The target is a protein from Nevskiaceae annotated as containing a putative pyridoxamine 5'-phosphate oxidase domain, and the sequence used here may be just one domain of it. The binding site spans a group of strands and the helices and loops beside them. The binder is a helical minibinder of 87 residues.

Target sequence: MPDSSSVLIDADTARFLLSGLSIGVAARDAAGRPSIARACGLRLPPDRSSLRVLVVRDQALDLLADVEALGMAAAVFSEVSSHRTLQIKSTQTRVEPADGDDLAALDAQVERFAATLDAIGHAPEFTAALLGQRGQAIAAIVMRPEQVYSQTPGPGAGARLKG

Starting binder: MDLIELIRAFFRESFSEVDPLIDFFEQHGVSSEDVLEAVKKFLKQEIEIFLAAPNSKDSKKVEEELEKEKKEFLEELKRQMKEEEEQ

Co-folded model of the target and the binder:
């Protein structure tokens, strides 16, 4: 039986989430108008109780406003080599300014994503284009995971894995 | 990798983020028109980011190809959403 205090993101899932994935985030406003932004980093606390999804503030203004208003977000994490994809949803999401550990996580994300792309033959300037946002103001979208879905293309796409 | 392949890789990776998020929007009753507008805004921003990168070269040719890829993607998405509505 699921425990409401149990951690939805197990160690294997956290390792996957931190393996250099392509990350997108979505929310909507009260009128149902959607917003989307790319995330440039991810950090999990050691207990894996939340996700800190890092965005360039100026590239995510509508998304951040929508999260602040409704506390609702979905994040998608895709491995470029295999198309393995997870979606994580939350109705307990807030916005915080980035801290120093978040900024270190940006650097780690760039390094890991670049390694993933290099392994499948993509040029390093592709990573720089997508994630090279040093010097920009960063916000953390802090999600408490409530559901985890597989969105890997194929027969199991859309399956609820947890929550 | 040549420039065209790089551009196509860029759009494939941007698409990998968008497609599952469209499902999220549909689950919350967001209209197809509003979803298409949000995707259009996202892709426009992604093109602007790509063109601003320090390693971007031949920016006019790159911009023309990126706009072509964006147009083709949006037309295909619109077509898929219209087919789903007609079922």
């Amino acid at each position: 039986m699921p425990d409401s205090s149990s951690v939805l993101i197990d160690a294997d899932t956290a390792r996957f989430l931190l393996s250099g994935l392509s990350i997108g985030v979505a929310a909507r406003d009260a009128a149902g108008r959607p917003s989307i932004a790319r995330a440039c980093g991810l950090r999990l606390p050691p207990d894996r109780s939340s996700l800190r999804v890092l965005v360039v503030r100026d590239q995510a203004l509508d998304l951040l406003a929508d999260v602040e208003a409704l506390g609702m977000a979905a994040a998608v994490f895709s491995e470029v080599s295999s198309h393995r994809t997870l979606q994580i949803k939350s109705t307990q999401t807030r916005v915080e300014p980035a801290d120093g550990d978040d900024l270190a996580a940006l650097d780690a994300q760039v390094e890991r994503f670049a390694a993933t792309l290099d392994a499948i033959g993509h040029a390093p300037e592709f990573t720089a284009a997508l994630l090279g946002q040093r010097g920009q103001a960063i916000a953390a979208i802090v999600m408490r995971p409530e559901q985890v879905y597989s969105q890997t293309p194929g027969p199991g796409a859309g399956a609820r894995l947890k929550g | 990798m040549d420039l065209i392949e790089l551009i196509r890789a860029f759009f494939r990776e941007s698409f990998s983020e968008v497609d599952p998020l469209i499902d999220f929007f549909e689950q919350h009753g967001v209209s197809s028109e509003d979803v298409l507008e949000a995707v259009k805004k996202f892709l426009k921003q992604e093109i602007e980011i790509f063109l601003a990168a320090p390693n971007s070269k031949d920016s006019k040719k790159v911009e023309e190809e990126l706009e072509k890829e964006k147009k083709e993607f949006l037309e295909e998405l619109k077509r898929q959403m219209k087919e789903e509505e007609e079922q």

All structures and binding effects described here are computed predictions, not measurements. Residues belong to the binder unless identified as the target's, and the starting binder serves as the first lead.

Trial 1 combines F10D and D34N. F10, in the first helix, packs against target F126 and L130, while D34, in the second, rests on target P34. Against the current lead, the variant wins on predicted affinity and is carried forward. D10 hydrogen-bonds to target H122, and N34 keeps the proline contact. The new bond may help, although either substitution could be responsible.

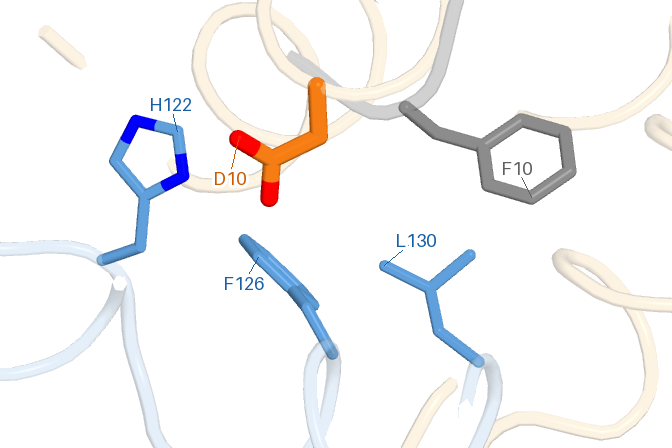
F10D near target H122, F126 and L130, with the old side chain gray, the new one orange and target residues blue. In every panel, a dashed line is a polar contact in that particular model; only those that persist from model to model count as bonds in the text.

Trial 2 introduces K41E, F42Q and E46A in the second helix. K41 grazes target D62, F42 lies against target I36, A37 and R38, and E46 forms a salt bridge with that arginine. Predicted binding weakens sharply. Q42 retains only target I36, and positions 41 and 46 make no steady contact. Losing both nonpolar packing and charge pairing around target R38 is a likely cause.

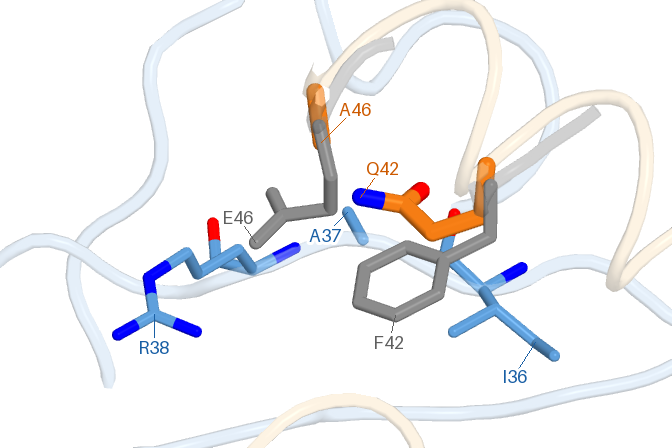
F42Q and E46A beside target I36, A37 and R38.

Trial 3 pairs L21F with H28Q. L21 sits on target strand residues A26, A74 and V76, and H28 touches target R28 and M72. The substitutions leave the predicted hold on the target about as it was. F21 gives up target A74 but reaches G24, V25 and I36, and Q28 adds a hydrogen bond to target R28. Broader contact brings no evident gain.

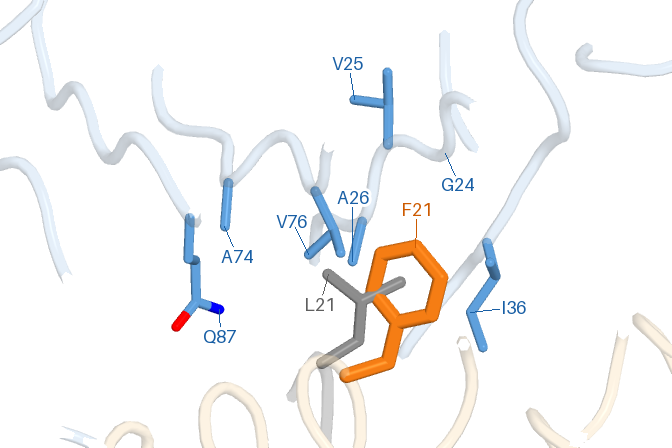
L21F among target G24, V25, A26, I36, A74 and V76.

Trial 4 combines L21F, F24W and Q45S. L21 and F24 cover the strands around target A26 and A74, while Q45 hydrogen-bonds to the backbone of target Q59. This variant loses on predicted affinity. Both larger rings touch more of the target, but S45 loses contact. Since L21F was tolerated in trial 3, the bulky tryptophan or the short serine seems the likelier cause.

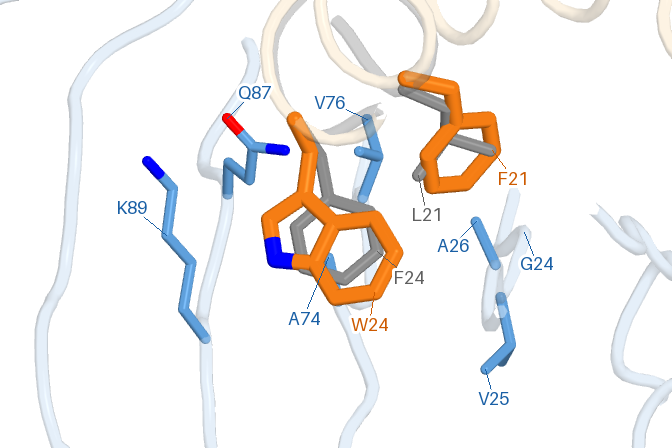
F24W and L21F over target A26, A74, V76 and K89.

Trial 5 makes E17D and A38Q. E17 hydrogen-bonds to target S22 and the backbone of I23 and forms a salt bridge with target R38; A38 rests on target P34. Modelled binding weakens greatly. D17 bonds to target S22 and S78 but loses the backbone bond and the salt bridge, while Q38 spreads onto target S35 and I36. Aspartate, one carbon shorter, may lack the necessary reach, or glutamine may crowd the strand.

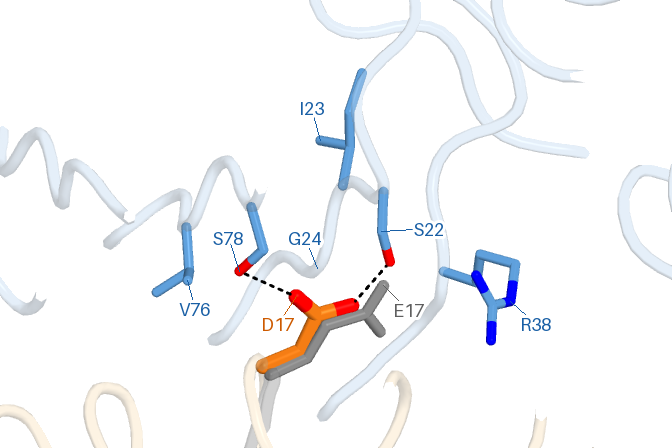
E17D near target S22, I23, R38 and S78.

Trial 6 introduces S16H and P20I in the first helix. S16 only brushes target S78. P20 contacts target V76 and Q151, and its backbone hydrogen-bonds to target Q87. The pair makes the predicted hold much tighter, and the variant becomes the current lead. H16 hydrogen-bonds to target T85 and packs against P153, while I20 lies on target V76, Q87 and Q151. Nearby, D10 trades target H122 for a salt bridge with target R38. Both new side chains plausibly fill available space, and removing a proline, which cannot donate a backbone hydrogen bond, may steady the helix.

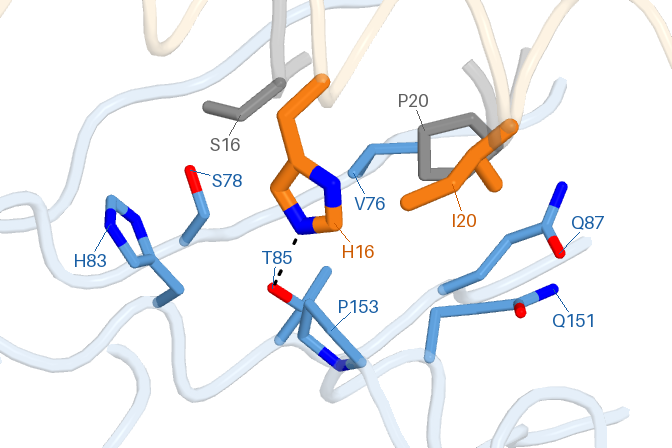
P20I and S16H against target V76, T85, Q87, Q151 and P153.

Trial 7 tests H28Q and F42L. H28 touches target R28 and M72, and F42 covers target I36, A37 and R38. The variant ties with the current lead on predicted affinity. Q28 again bonds to target R28, and L42 keeps target I36 and A37, suggesting that a medium-sized nonpolar side chain suffices there.

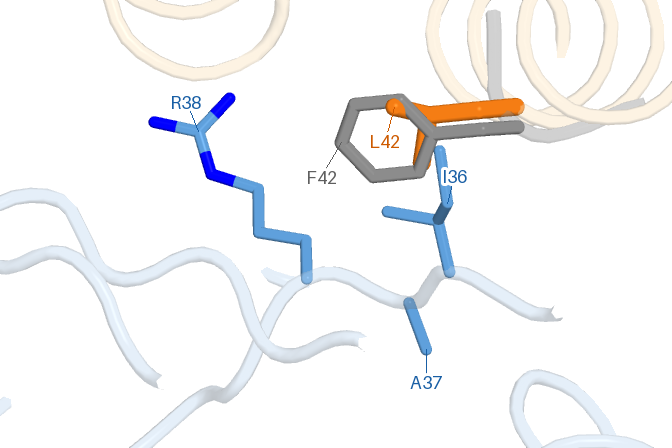
F42L beside target I36, A37 and R38.

Trial 8 makes E13D and V35G. E13 hydrogen-bonds to target S78 and H83 and packs on S78 and V80, whereas V35 only skims target P34. Predicted binding weakens markedly. D13 keeps both hydrogen bonds and loses only the packing on target S78, so the contacts explain little. Aspartate and glycine both favor helices less than the residues they replace, which may contribute.

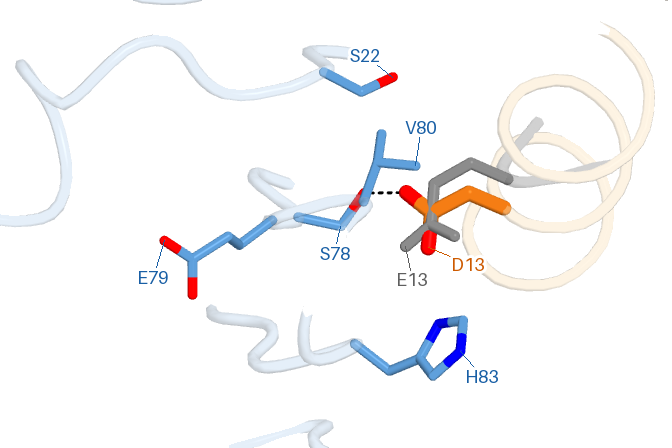
E13D near target S78, V80 and H83.

Trial 9 combines Q45I and N55S. Q45 packs against target Q59, and N55, in a loop, has no steady partner. The predicted hold stays essentially as it was. I45 maintains the packing and S55 remains free, so position 45 apparently need not be polar.

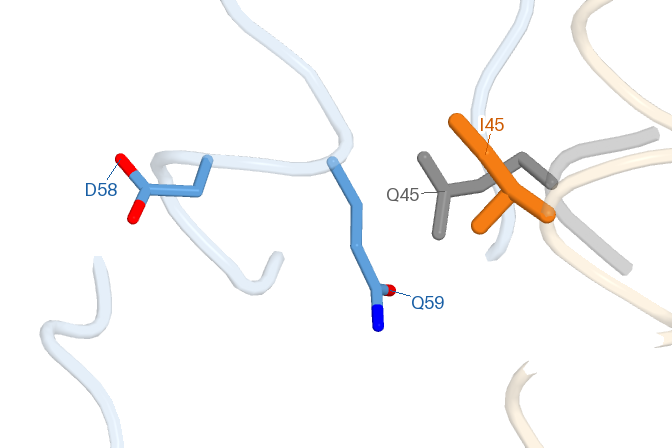
Q45I next to target D58 and Q59.

Trial 10 introduces A9H, D10L and E13I. A9 grazes target V80, D10 pairs with target R38 and touches F113, and E13 bonds to target S78 and H83. The variant wins on predicted affinity and becomes the current lead. H9 hydrogen-bonds to the backbone of target V80, L10 packs among target V80, L117 and F126, and I13 lies against target V80 and H83. S14 also regains a hydrogen bond to target R38. Burying a charge is costly, so nonpolar side chains probably suit this largely hydrophobic patch. Yet aspartate replaced phenylalanine at position 10 in the gain of trial 1, so shape or the accompanying substitutions may matter too.

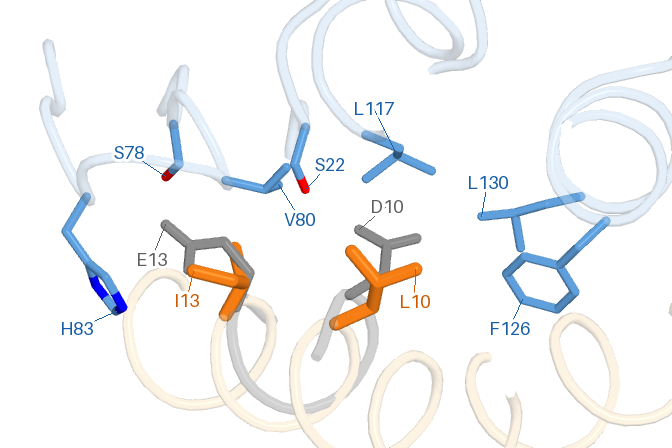
E13I and D10L among target V80, H83, L117 and F126.

Trial 11 makes F42W and F50W. F42 covers target I36, A37 and R38, and F50 touches target L130. Computed binding weakens severely. W42 retains only target I36, W50 reaches target R38 as well as L130, and S14 loses its bond to that arginine. The larger rings may crowd this region, though their effects cannot be separated.

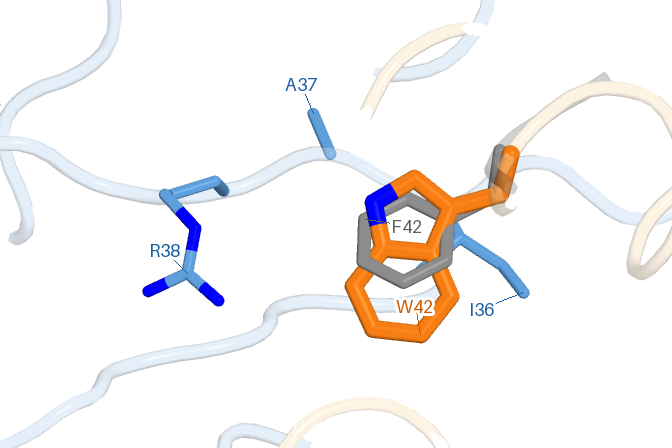
F42W beside target I36, A37 and R38.

Trial 12 combines V35I, I49F and E86R. V35 skims target P34, I49 packs on target Q59, and E86, in the third helix, has no steady contact. Together they leave the predicted hold about the same. F49 moves to target R38 and L130, apparently an even exchange, and the other two positions remain peripheral.

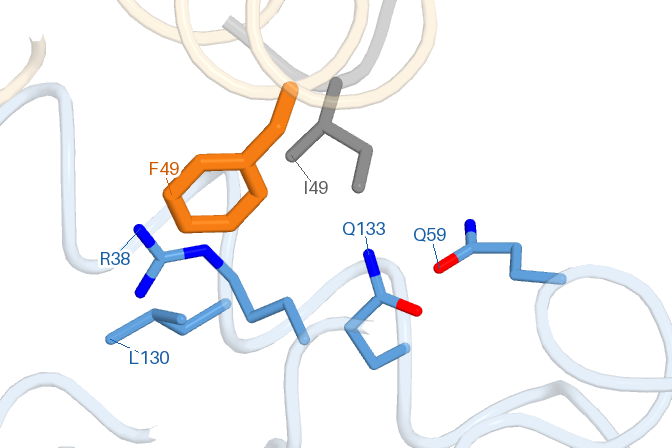
I49F near target R38, Q59 and L130.

Trial 13 pairs I7V, at a residue touching target F126, with A38G, at one touching target P34. The variant is predicted to tie on affinity. V7 keeps its contact, while G38 only brushes target P34 and I36 and F42 slips off target R38. Both positions seem to tolerate a smaller residue.

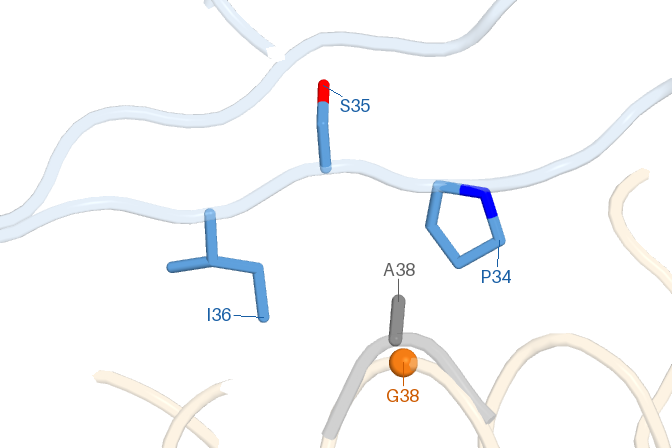
A38G next to target P34, S35 and I36.

Trial 14 introduces L21F, F24D and Q80E. L21 lies on the target strands, F24 covers target A26, M72, A73, A74 and K89, and Q80 makes no steady contact. Predicted binding holds steady. F21 spreads across the strands, E80 stays free, and D24 exchanges the ring's packing for a salt bridge with target K89. That charge pair may offset the lost surface.

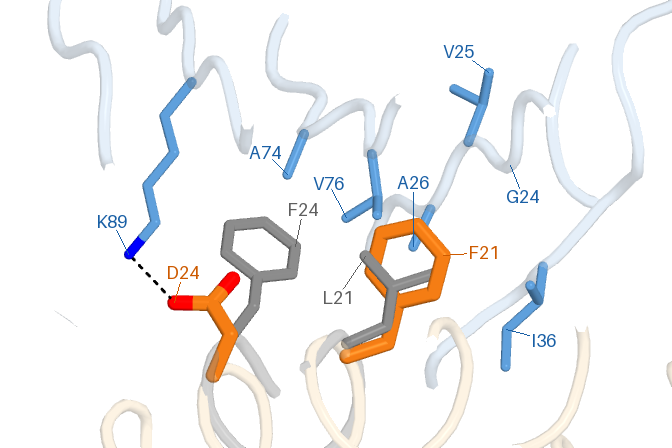
L21F and F24D near target A26, A74, V76 and K89.

Trial 15 makes L21F and I49F, where L21 contacts target A26, A74 and V76 and I49 contacts target Q59. The expected hold remains much as it was. F21 adds target G24, V25 and I36, and F49 turns to target R38, L130 and L131. Hydrogen bonds from S14 to target R38 and H16 to target T85 disappear, perhaps cancelling any benefit.

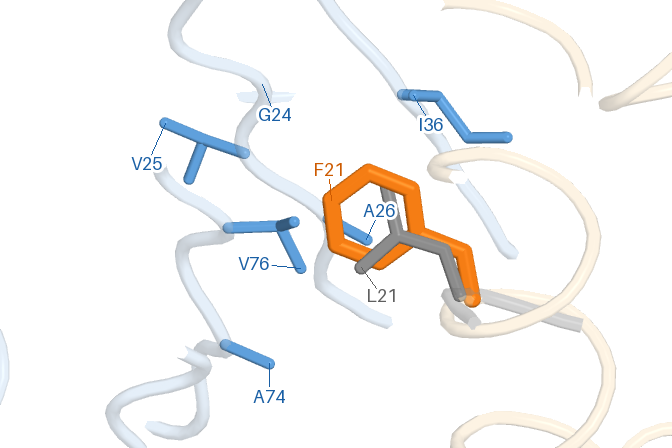
L21F over target G24, V25, A26, I36, A74 and V76.

Trial 16 combines L21F, I22A and H28Q. L21 rests on the target strands, I22 has no steady partner, and H28 packs on target M72 and bonds through its backbone to target R28. On predicted affinity, the result is a tie. F21 widens its footprint, A22 stays free, and Q28 bonds to target R28 but leaves M72. These look like roughly equivalent arrangements.

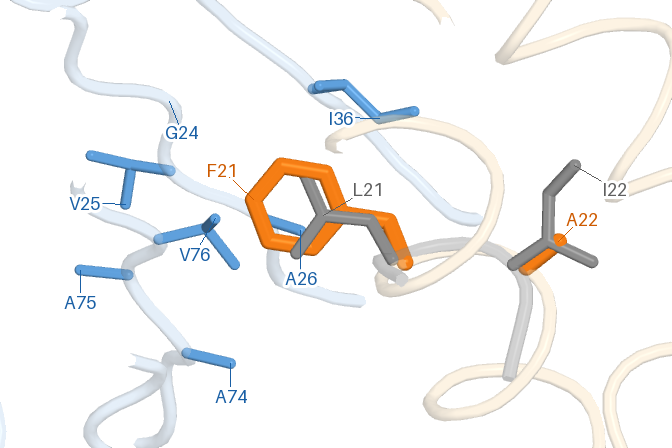
L21F and I22A near target A26, I36, A74 and V76.

Trial 17 pairs L21F, over target A26, A74 and V76, with E37K, at a position lacking steady contact. Modelled binding is little changed. F21 makes its usual additional contacts and K37 makes none. This is the cleanest comparison at position 21, and it suggests that leucine already supplies the useful packing.

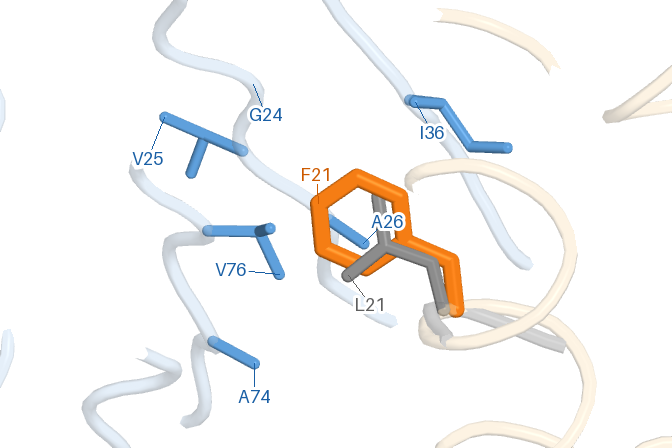
L21F against target G24, V25, A26, I36, A74 and V76.

Trial 18 makes F24D and H28Q. F24 spans the target surface from A26 to K89, and H28 touches target R28 and M72. The predicted hold matches that of the current lead. D24 forms a salt bridge with target K89, and Q28 hydrogen-bonds to target R28. Even without L21F, polar contacts appear able to replace packing here.

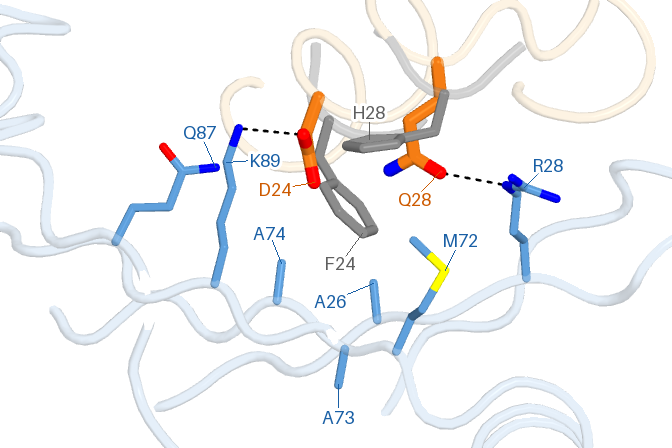
F24D and H28Q near target A26, R28, M72 and K89.

The best design overall is the variant from trial 10, which carries A9H, F10L, E13I, S16H, P20I and D34N. It is predicted to bind far better than the starting binder, and its interface is modelled with confidence.

Final binder: MDLIELIRHLFRISFHEVDILIDFFEQHGVSSENVLEAVKKFLKQEIEIFLAAPNSKDSKKVEEELEKEKKEFLEELKRQMKEEEEQ

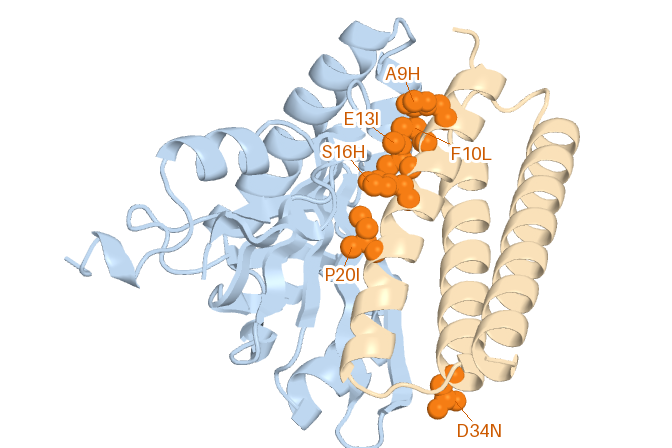
The whole final complex, with the target pale blue, the binder pale orange and the side chains that differ from the start as orange spheres.

The predictions favor a first helix that carries much of the interface, although every substitution was tested alongside others. Aliphatic side chains at 10 and 13 suit the patch around target V80, L117 and F126, and isoleucine at 20 with leucine or phenylalanine at 21 covers the strands around target V76. Histidines at 9 and 16 supply hydrogen bonds to the target V80 backbone and T85, and glutamate is preferred at 17. Position 24 accepts either phenylalanine for packing or aspartate to pair with target K89.

In the second helix, the predictions favor phenylalanine or leucine at 42 against target I36 and A37, with K41 and E46 retained opposite target D62 and R38. They disfavor the combinations that shorten E13 or E17 to aspartate, put glycine at 35, glutamine at 38 or serine at 45, strip the contacts around target R38, or place tryptophan at 24, 42 or 50. Enlarging side chains that already pack against the target can add contacts without improving predicted affinity.